Researcher: A methionine on a helix of the target, a HicB-like antitoxin domain, is touched by both chains of this antibody Fv.

Target: MEFTAVYIEVPEGFIAFVEELPGVNTQGETLQEARENLQEATAMVLEANRELAEQSLAGKTVVKEQFVPVP

Starting design: VH: QVQLQQSGAEVKKPGSSVKVSCKASGGSFLMLQISWVRQAPGQGLEWMGGINPFFDTANYAQKFQGRVTITADESTSTAYMELSSLRSEDTAVYYCAQIKSNHYYFEYWGKGTLVTVSS VL: SYVLTQPPSASGTPGQRVAISCSGSNSKIGRYIVHWYQQLPGAAPKLLIYSNNKRASGVPDRFSGSNSGTSASLAISRLQSEDEADYYCAAADVLKYTWVFGGGTKVTVL

Predicted starting complex, target first:
């Protein structure tokens, strides 16, 4: 699965967000800064979600596997 | 460098509402995320909520849900915080502060607005 | 809701090291990003340490921060009289986009 980054030019820089991840957004004074910030913001949200899910699994017998959705 | 200019002190009666303003300068308002943090006399800091002006989305601390409304006016580069149904325990200094995206910290702070709630 | 706990006070003499702890209500502070703010008497708070351990612009190197995953700490080495202030840890919930402050620690320089 691929994520779609969107960059919107504003007077003093760029607003950035990921279409597939509600709430992931950031900014940059340049497009390059916005790209780097968006990579960081996305990683932070994905890791936070992973940690929250792992907590809910405590004490359960589970099967985990890597999952790549078909386009 | 962002500067945040807040409205002046207010004295209010219980049951009324107050609307505090926070005018931003020195940066692009649409790129600023503004939070409100209050501090009662002799007490600690308490986050109330914030707004992302570009997406016009506000979020609130659970304690204030239903009593606080945070808005932004792009044309004047001003954020507002309105607190309703005021009680004496709402007496506090109300700060606006700018959030640094990604890093989740309050980079620039206004000087604060004292709101006194008394009979 | 998530609660951050700090000692209410700390003290030292000039030149000493003072450390302030910040712990979460379920001892799992590592999911959060911790920042520290200094509030001088009569002033608005100002950023001191961000992203657990990075000093804000203009902050002396005698201020340092850490986050072990179960607890965060602010340390002030070579304590000076101007360090007498209130210090707050703060944490952001990355998923909810909300913030919580610790109760604050009053540092007294004796």

How is the site laid out?

Modeller: Numbering sequentially along each chain, that methionine is M44, met by heavy-chain Y104 and light-chain V94. Light-chain CDR3 continues along the helix, while heavy-chain CDR1 and CDR2 cover the target's strands around I15. All structures and outcomes here come from computation, and none is measured.

Researcher: Would heavy-chain F54S+F55W be predicted to bind less well than the starting design?

Modeller: Yes, less well. In CDR2, F54 packs against the target's I8 and I15, and F55 against I15, F17 and N25. The mutant has no reliable pose. Serine probably leaves this hydrophobic patch uncovered, though tryptophan's bulk could also contribute.

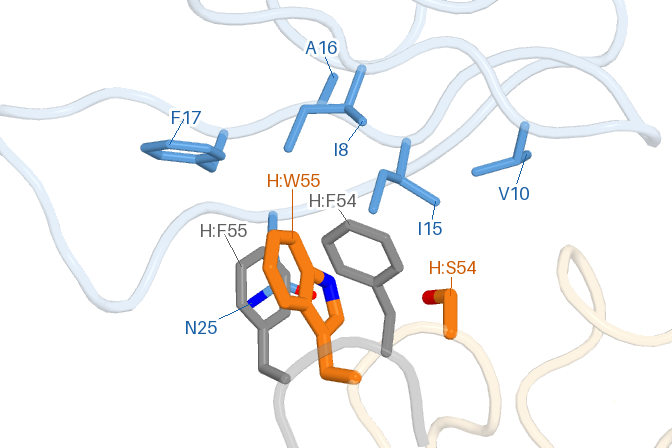
Heavy-chain F54S+F55W near target I8, I15 and F17, with old side chains gray, new ones orange and target residues blue. These views use one predicted model apiece and draw its polar contacts as dashes; the discussion ignores those that don't recur across predictions.

Researcher: Is heavy-chain M31F+L32Q+F54L worth synthesizing for tighter binding?

Modeller: No, it is predicted to bind far worse. M31 in CDR1 lies against the target's V10, E12, G13, I15 and Q27, while L32 has no lasting contact. The mutant cannot be placed confidently. A rigid ring may fit poorly where flexible methionine sits, but F54 changes too.

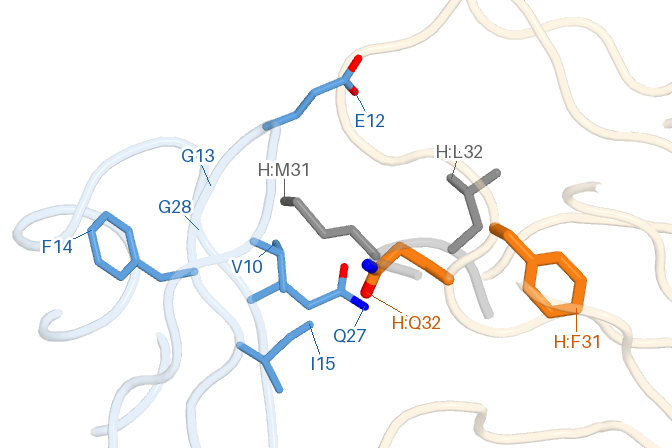
Heavy-chain M31F+L32Q near target V10, G13 and Q27, laid onto the earlier pose.

Researcher: Is light-chain L95F expected to be stronger or weaker?

Modeller: Much weaker. L95 rests on the target helix at A48, N49 and L52, and with phenylalanine the binding position becomes uncertain. Both side chains are hydrophobic, so I infer that shape matters here.

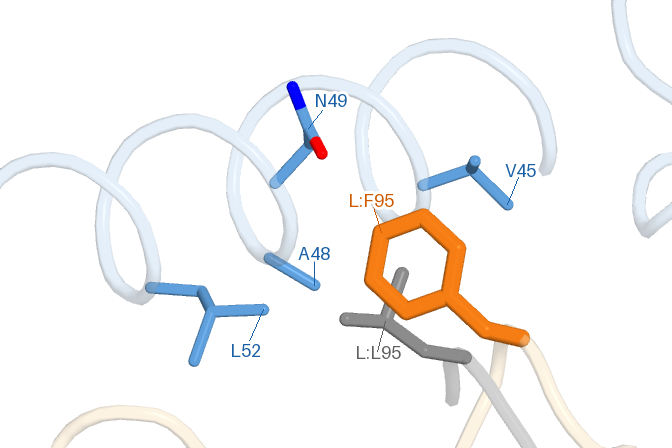
Light-chain L95F beside target A48, N49 and L52.

Researcher: Heavy-chain F54R+S101P with light-chain L95V: predicted gain, loss or wash?

Modeller: A large loss, with no dependable pose. Arginine brings charge to the target's I8 and I15, proline constrains heavy-chain CDR3 where S101 grazes T26 and Q27, and valine shortens the reach toward the helix. Any of these could be responsible.

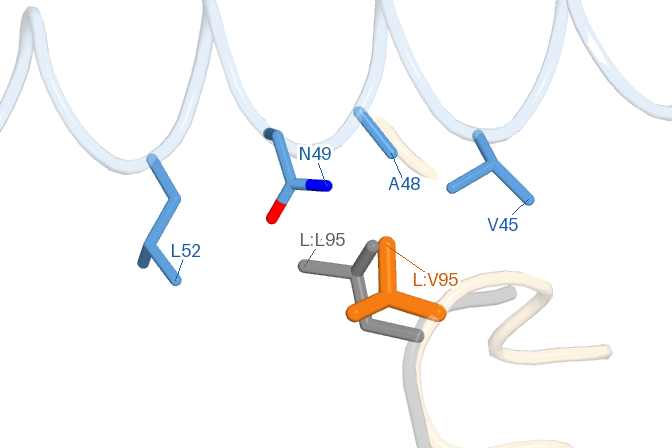
Light-chain L95V near target A48, N49 and L52, laid onto the earlier pose.

Researcher: Is heavy-chain S28I+M31W+L32K neutral for binding?

Modeller: No, it is computed to be strongly detrimental. S28 originally touches the target's E12, and M31 fits against the strands. Bulkier side chains at both positions may crowd that edge, but no clear pose emerges to check this against.

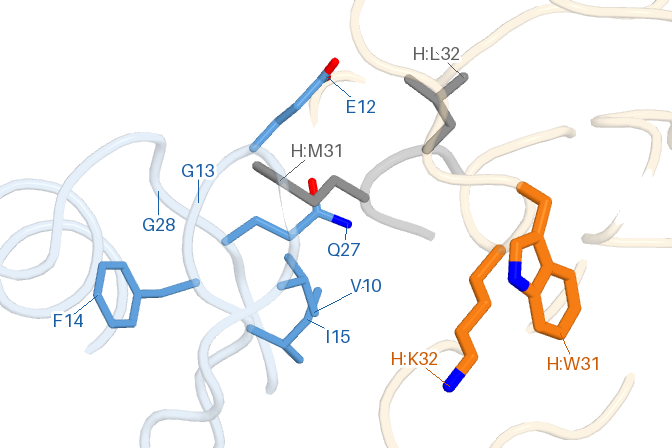
Heavy-chain M31W+L32K near target V10, E12 and Q27, laid onto the earlier pose.

Researcher: Would heavy-chain M31L with light-chain K28N+R31Y bind less well than the starting design?

Modeller: No, it is predicted to bind better. Heavy-chain L31 keeps the target's V10, G13 and Q27, giving up E12 and I15. In light-chain CDR1, K28 only brushes the target's Q55, whereas N28 hydrogen-bonds to it. R31 skims E51 and L52, whereas Y31 packs against A48. Neutral side chains may suit this helix face, though the credit cannot be divided. This becomes the best design so far.

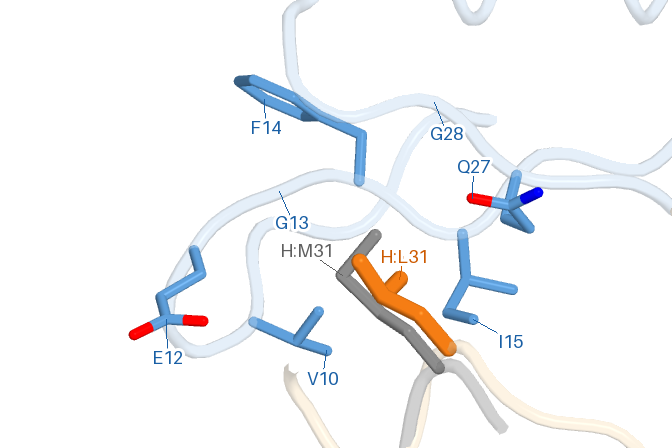
Heavy-chain M31L beside target V10, G13 and Q27.

Researcher: Is heavy-chain L31I+Y104F worth making on that background?

Modeller: No, it probably binds worse. I31 trades the target's V10 and G13 for I15 and a backbone hydrogen bond to Q27. F104 still meets M44, but heavy-chain N102 loses A41. Either isoleucine's earlier branching or the missing tyrosine hydroxyl could be the cost.

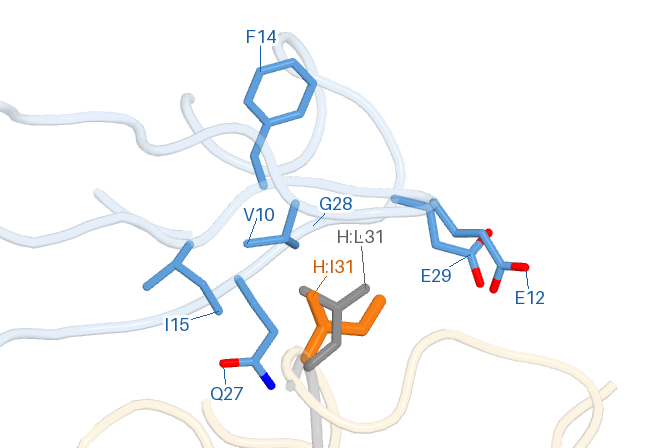
Heavy-chain L31I beside target V10, I15 and Q27.

Researcher: Stronger or weaker for heavy-chain N102E?

Modeller: Much weaker, by prediction. N102 in CDR3 hydrogen-bonds to the target's T26, E40 and the backbone of N37. Glutamate still touches N37 but loses those bonds and puts negative charge near E40. New contacts elsewhere, including heavy-chain H103 bonding to E40, do not compensate. The spot appears to want a neutral hydrogen-bond donor.

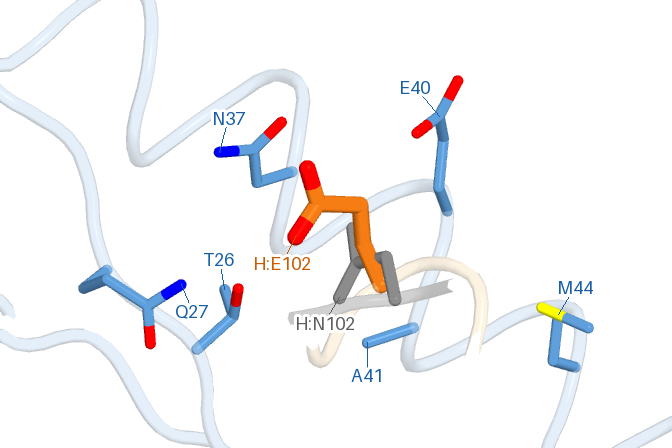
Heavy-chain N102E among target T26, N37 and E40.

Researcher: Gain, loss or wash for heavy-chain L31A with light-chain N28D?

Modeller: A large predicted loss, and the pose is unresolved. Alanine is probably too short to replace leucine against the target's V10, G13 and Q27. Aspartate removes the amide donor facing Q55 and adds charge. Their effects cannot be separated.

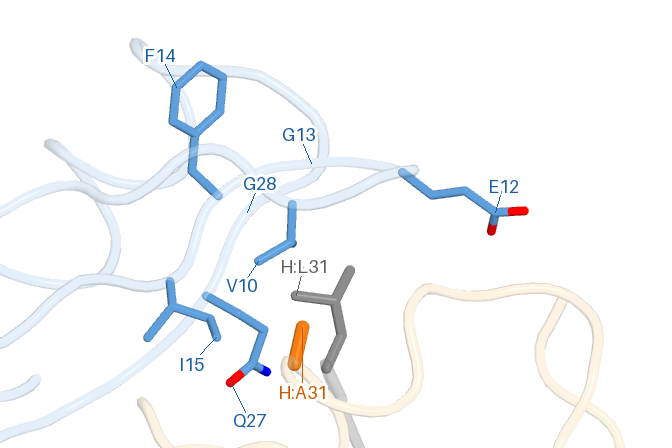
Heavy-chain L31A near target V10, G13 and Q27.

Researcher: Is heavy-chain S28T a neutral substitution?

Modeller: No, it is predicted to be very detrimental. Threonine keeps serine's hydrogen bond to the backbone of the target's P11 and adds one to E12. Elsewhere, heavy-chain L31 loses G13 and N102 loses T26, while other contacts form. The added methyl may shift the loop, but the contacts do not explain so large a drop.

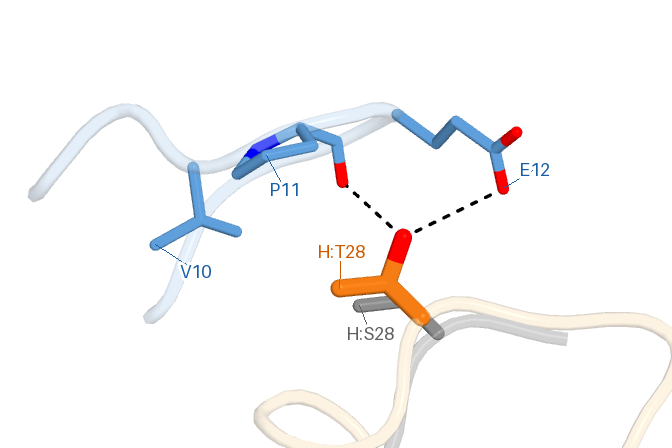
Heavy-chain S28T beside target P11 and E12.

Researcher: Would heavy-chain F54W+F55L with light-chain Y31Q bind less well than the best design so far?

Modeller: Yes, far less well in the prediction. Both phenylalanines covering the target's I15 are replaced, and polar glutamine takes over from the ring against A48. Packing may suffer on both strands and helix, though the pose is too uncertain to tell.

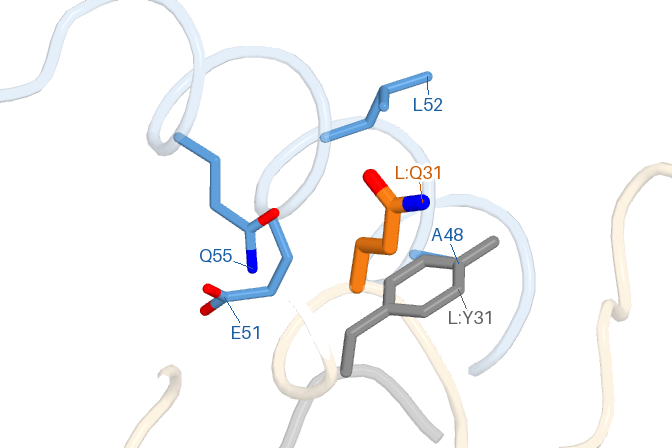
Light-chain Y31Q near target A48, E51 and L52.

Researcher: Is heavy-chain F54L alone worth synthesizing?

Modeller: No, it is expected to bind far worse. F54 spans the target's I8, V10 and I15, and with leucine no convincing pose remains. This substitution is isolated, so it suggests that the patch needs a broad, flat ring as well as hydrophobicity.

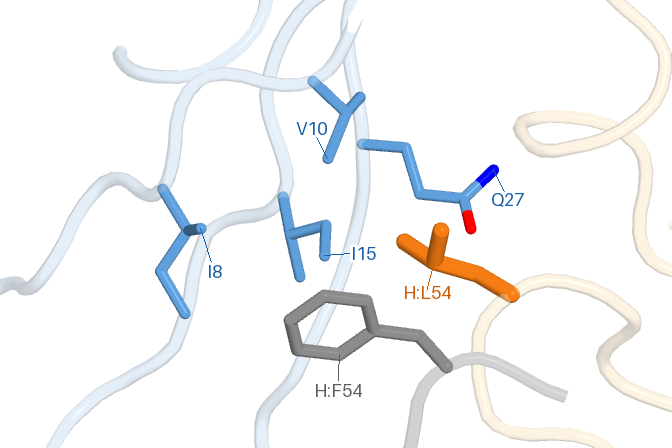
Heavy-chain F54L near target I8, V10 and I15.

Researcher: Is heavy-chain H103S with light-chain N28H modelled as stronger or weaker?

Modeller: Much weaker. Position 103 makes only glancing contact with the target's E40 before and after. H28 loses asparagine's hydrogen bond and packing with Q55, and heavy-chain F54 slips off V10. The lost bond is a plausible cause, but H103 could also be supporting its own loop.

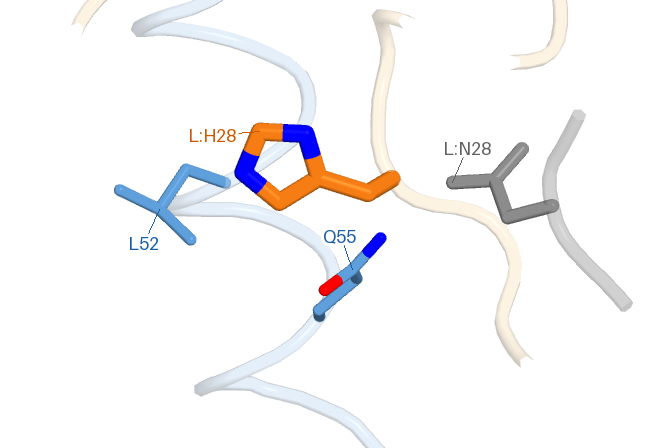
Light-chain N28H near target L52 and Q55, with the old binder laid onto the new pose.

Researcher: Heavy-chain G27R: gain, loss or wash?

Modeller: A predicted gain. Glycine in CDR1 hardly reaches the target's E12, while arginine forms a salt bridge with E29. A long, positive side chain seems to suit these acidic loops. Heavy-chain N102 also rearranges, losing T26 and bonding to the side chain of N37. This is now the best design so far.

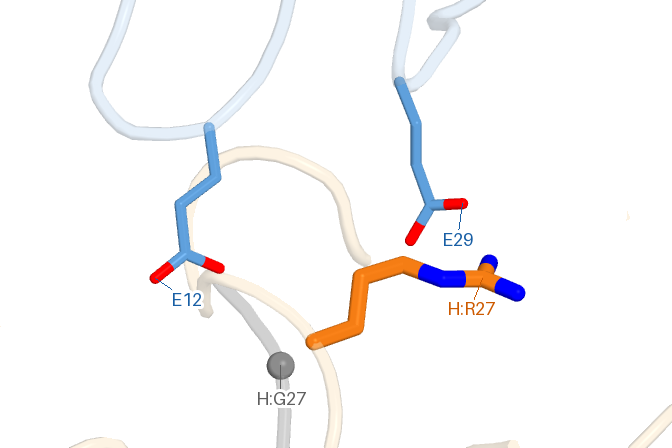
Heavy-chain G27R near target E12 and E29.

Researcher: Is heavy-chain N52D+F54Y neutral?

Modeller: No, it is predicted to be beneficial. Y54 keeps the ring against the target's I8, V10 and I15. D52 gives up asparagine's hydrogen bond to N25 and only grazes Q27. Heavy-chain R27 now packs against E29 without the salt bridge, and L31 moves from V10 to E29. These contacts do not clearly account for the gain, and neither substitution is tested alone. Both are carried forward.

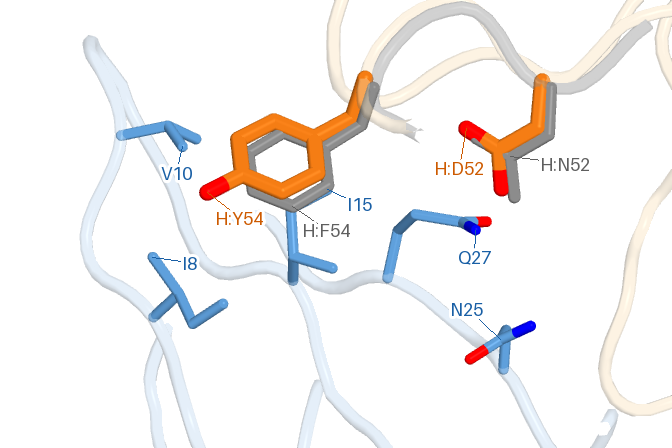
Heavy-chain N52D+F54Y near target I8, V10, I15 and N25.

Researcher: Would heavy-chain L31Y+Y54R bind less well than the best design so far?

Modeller: Yes, it is computed to bind far less well, with no trustworthy pose. Tyrosine may be too bulky for leucine's place against the target's G13, Q27 and E29, and arginine again puts charge on the hydrophobic patch around I15.

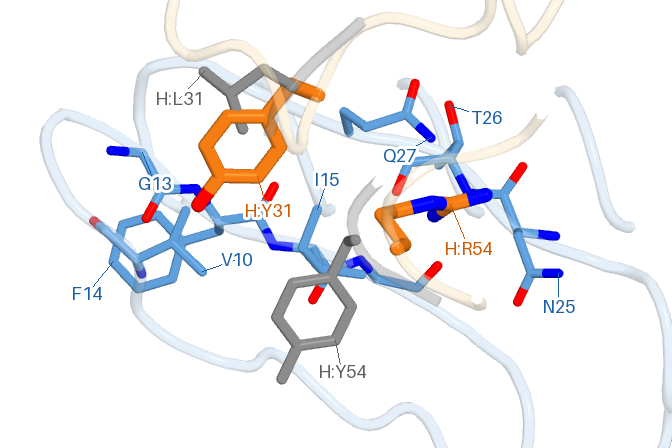
Heavy-chain L31Y+Y54R near target V10, G13, I15 and Q27, laid onto the earlier pose.

Researcher: Which design comes out best overall?

Modeller: The one with heavy-chain G27R+M31L+N52D+F54Y and light-chain K28N+R31Y. It is predicted to bind far better than the start, with moderate confidence in its interface.

Final design: VH: QVQLQQSGAEVKKPGSSVKVSCKASGRSFLLLQISWVRQAPGQGLEWMGGIDPYFDTANYAQKFQGRVTITADESTSTAYMELSSLRSEDTAVYYCAQIKSNHYYFEYWGKGTLVTVSS VL: SYVLTQPPSASGTPGQRVAISCSGSNSNIGYYIVHWYQQLPGAAPKLLIYSNNKRASGVPDRFSGSNSGTSASLAISRLQSEDEADYYCAAADVLKYTWVFGGGTKVTVL

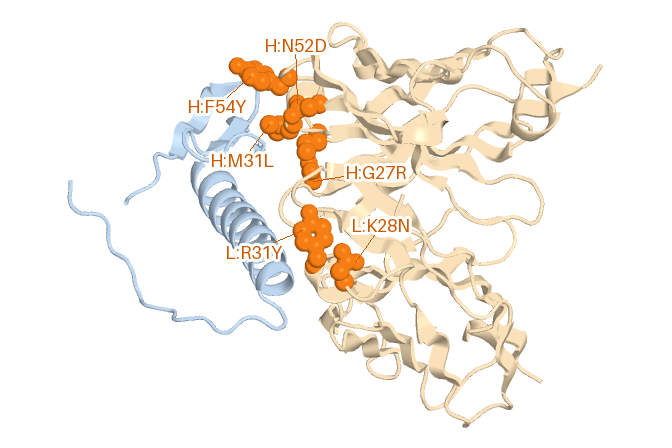
The final complex, with the target pale blue, the binder pale orange and the changed side chains as orange spheres.

Researcher: What does this target want from a binder?

Modeller: On the strands, the predictions favor phenylalanine or tyrosine at heavy-chain 54 over the target's I8, V10 and I15, with F55 alongside. A medium-sized hydrophobic residue such as leucine suits heavy-chain 31, though it is only ever changed alongside other positions. By the target's loops, they favor heavy-chain R27 near E29 and a small S28 bonding to the backbone of P11.

In the middle, heavy-chain S101 and N102 supply neutral hydrogen-bonding groups for the target's N25, T26, Q27, N37 and E40. On the helix, heavy-chain Y104 and light-chain Y31, I33, V94 and L95 provide hydrophobic cover from M44 to L52. Light-chain N28 is retained, although its bond to Q55 is absent from the final model.

The clearest things to avoid, each predicted to be costly on its own, are leucine at heavy-chain 54, glutamate at heavy-chain 102, threonine at heavy-chain 28 and phenylalanine at light-chain 95. Large rings at heavy-chain 31 and arginine at heavy-chain 54 also look unfavorable, though only combined mutants support that.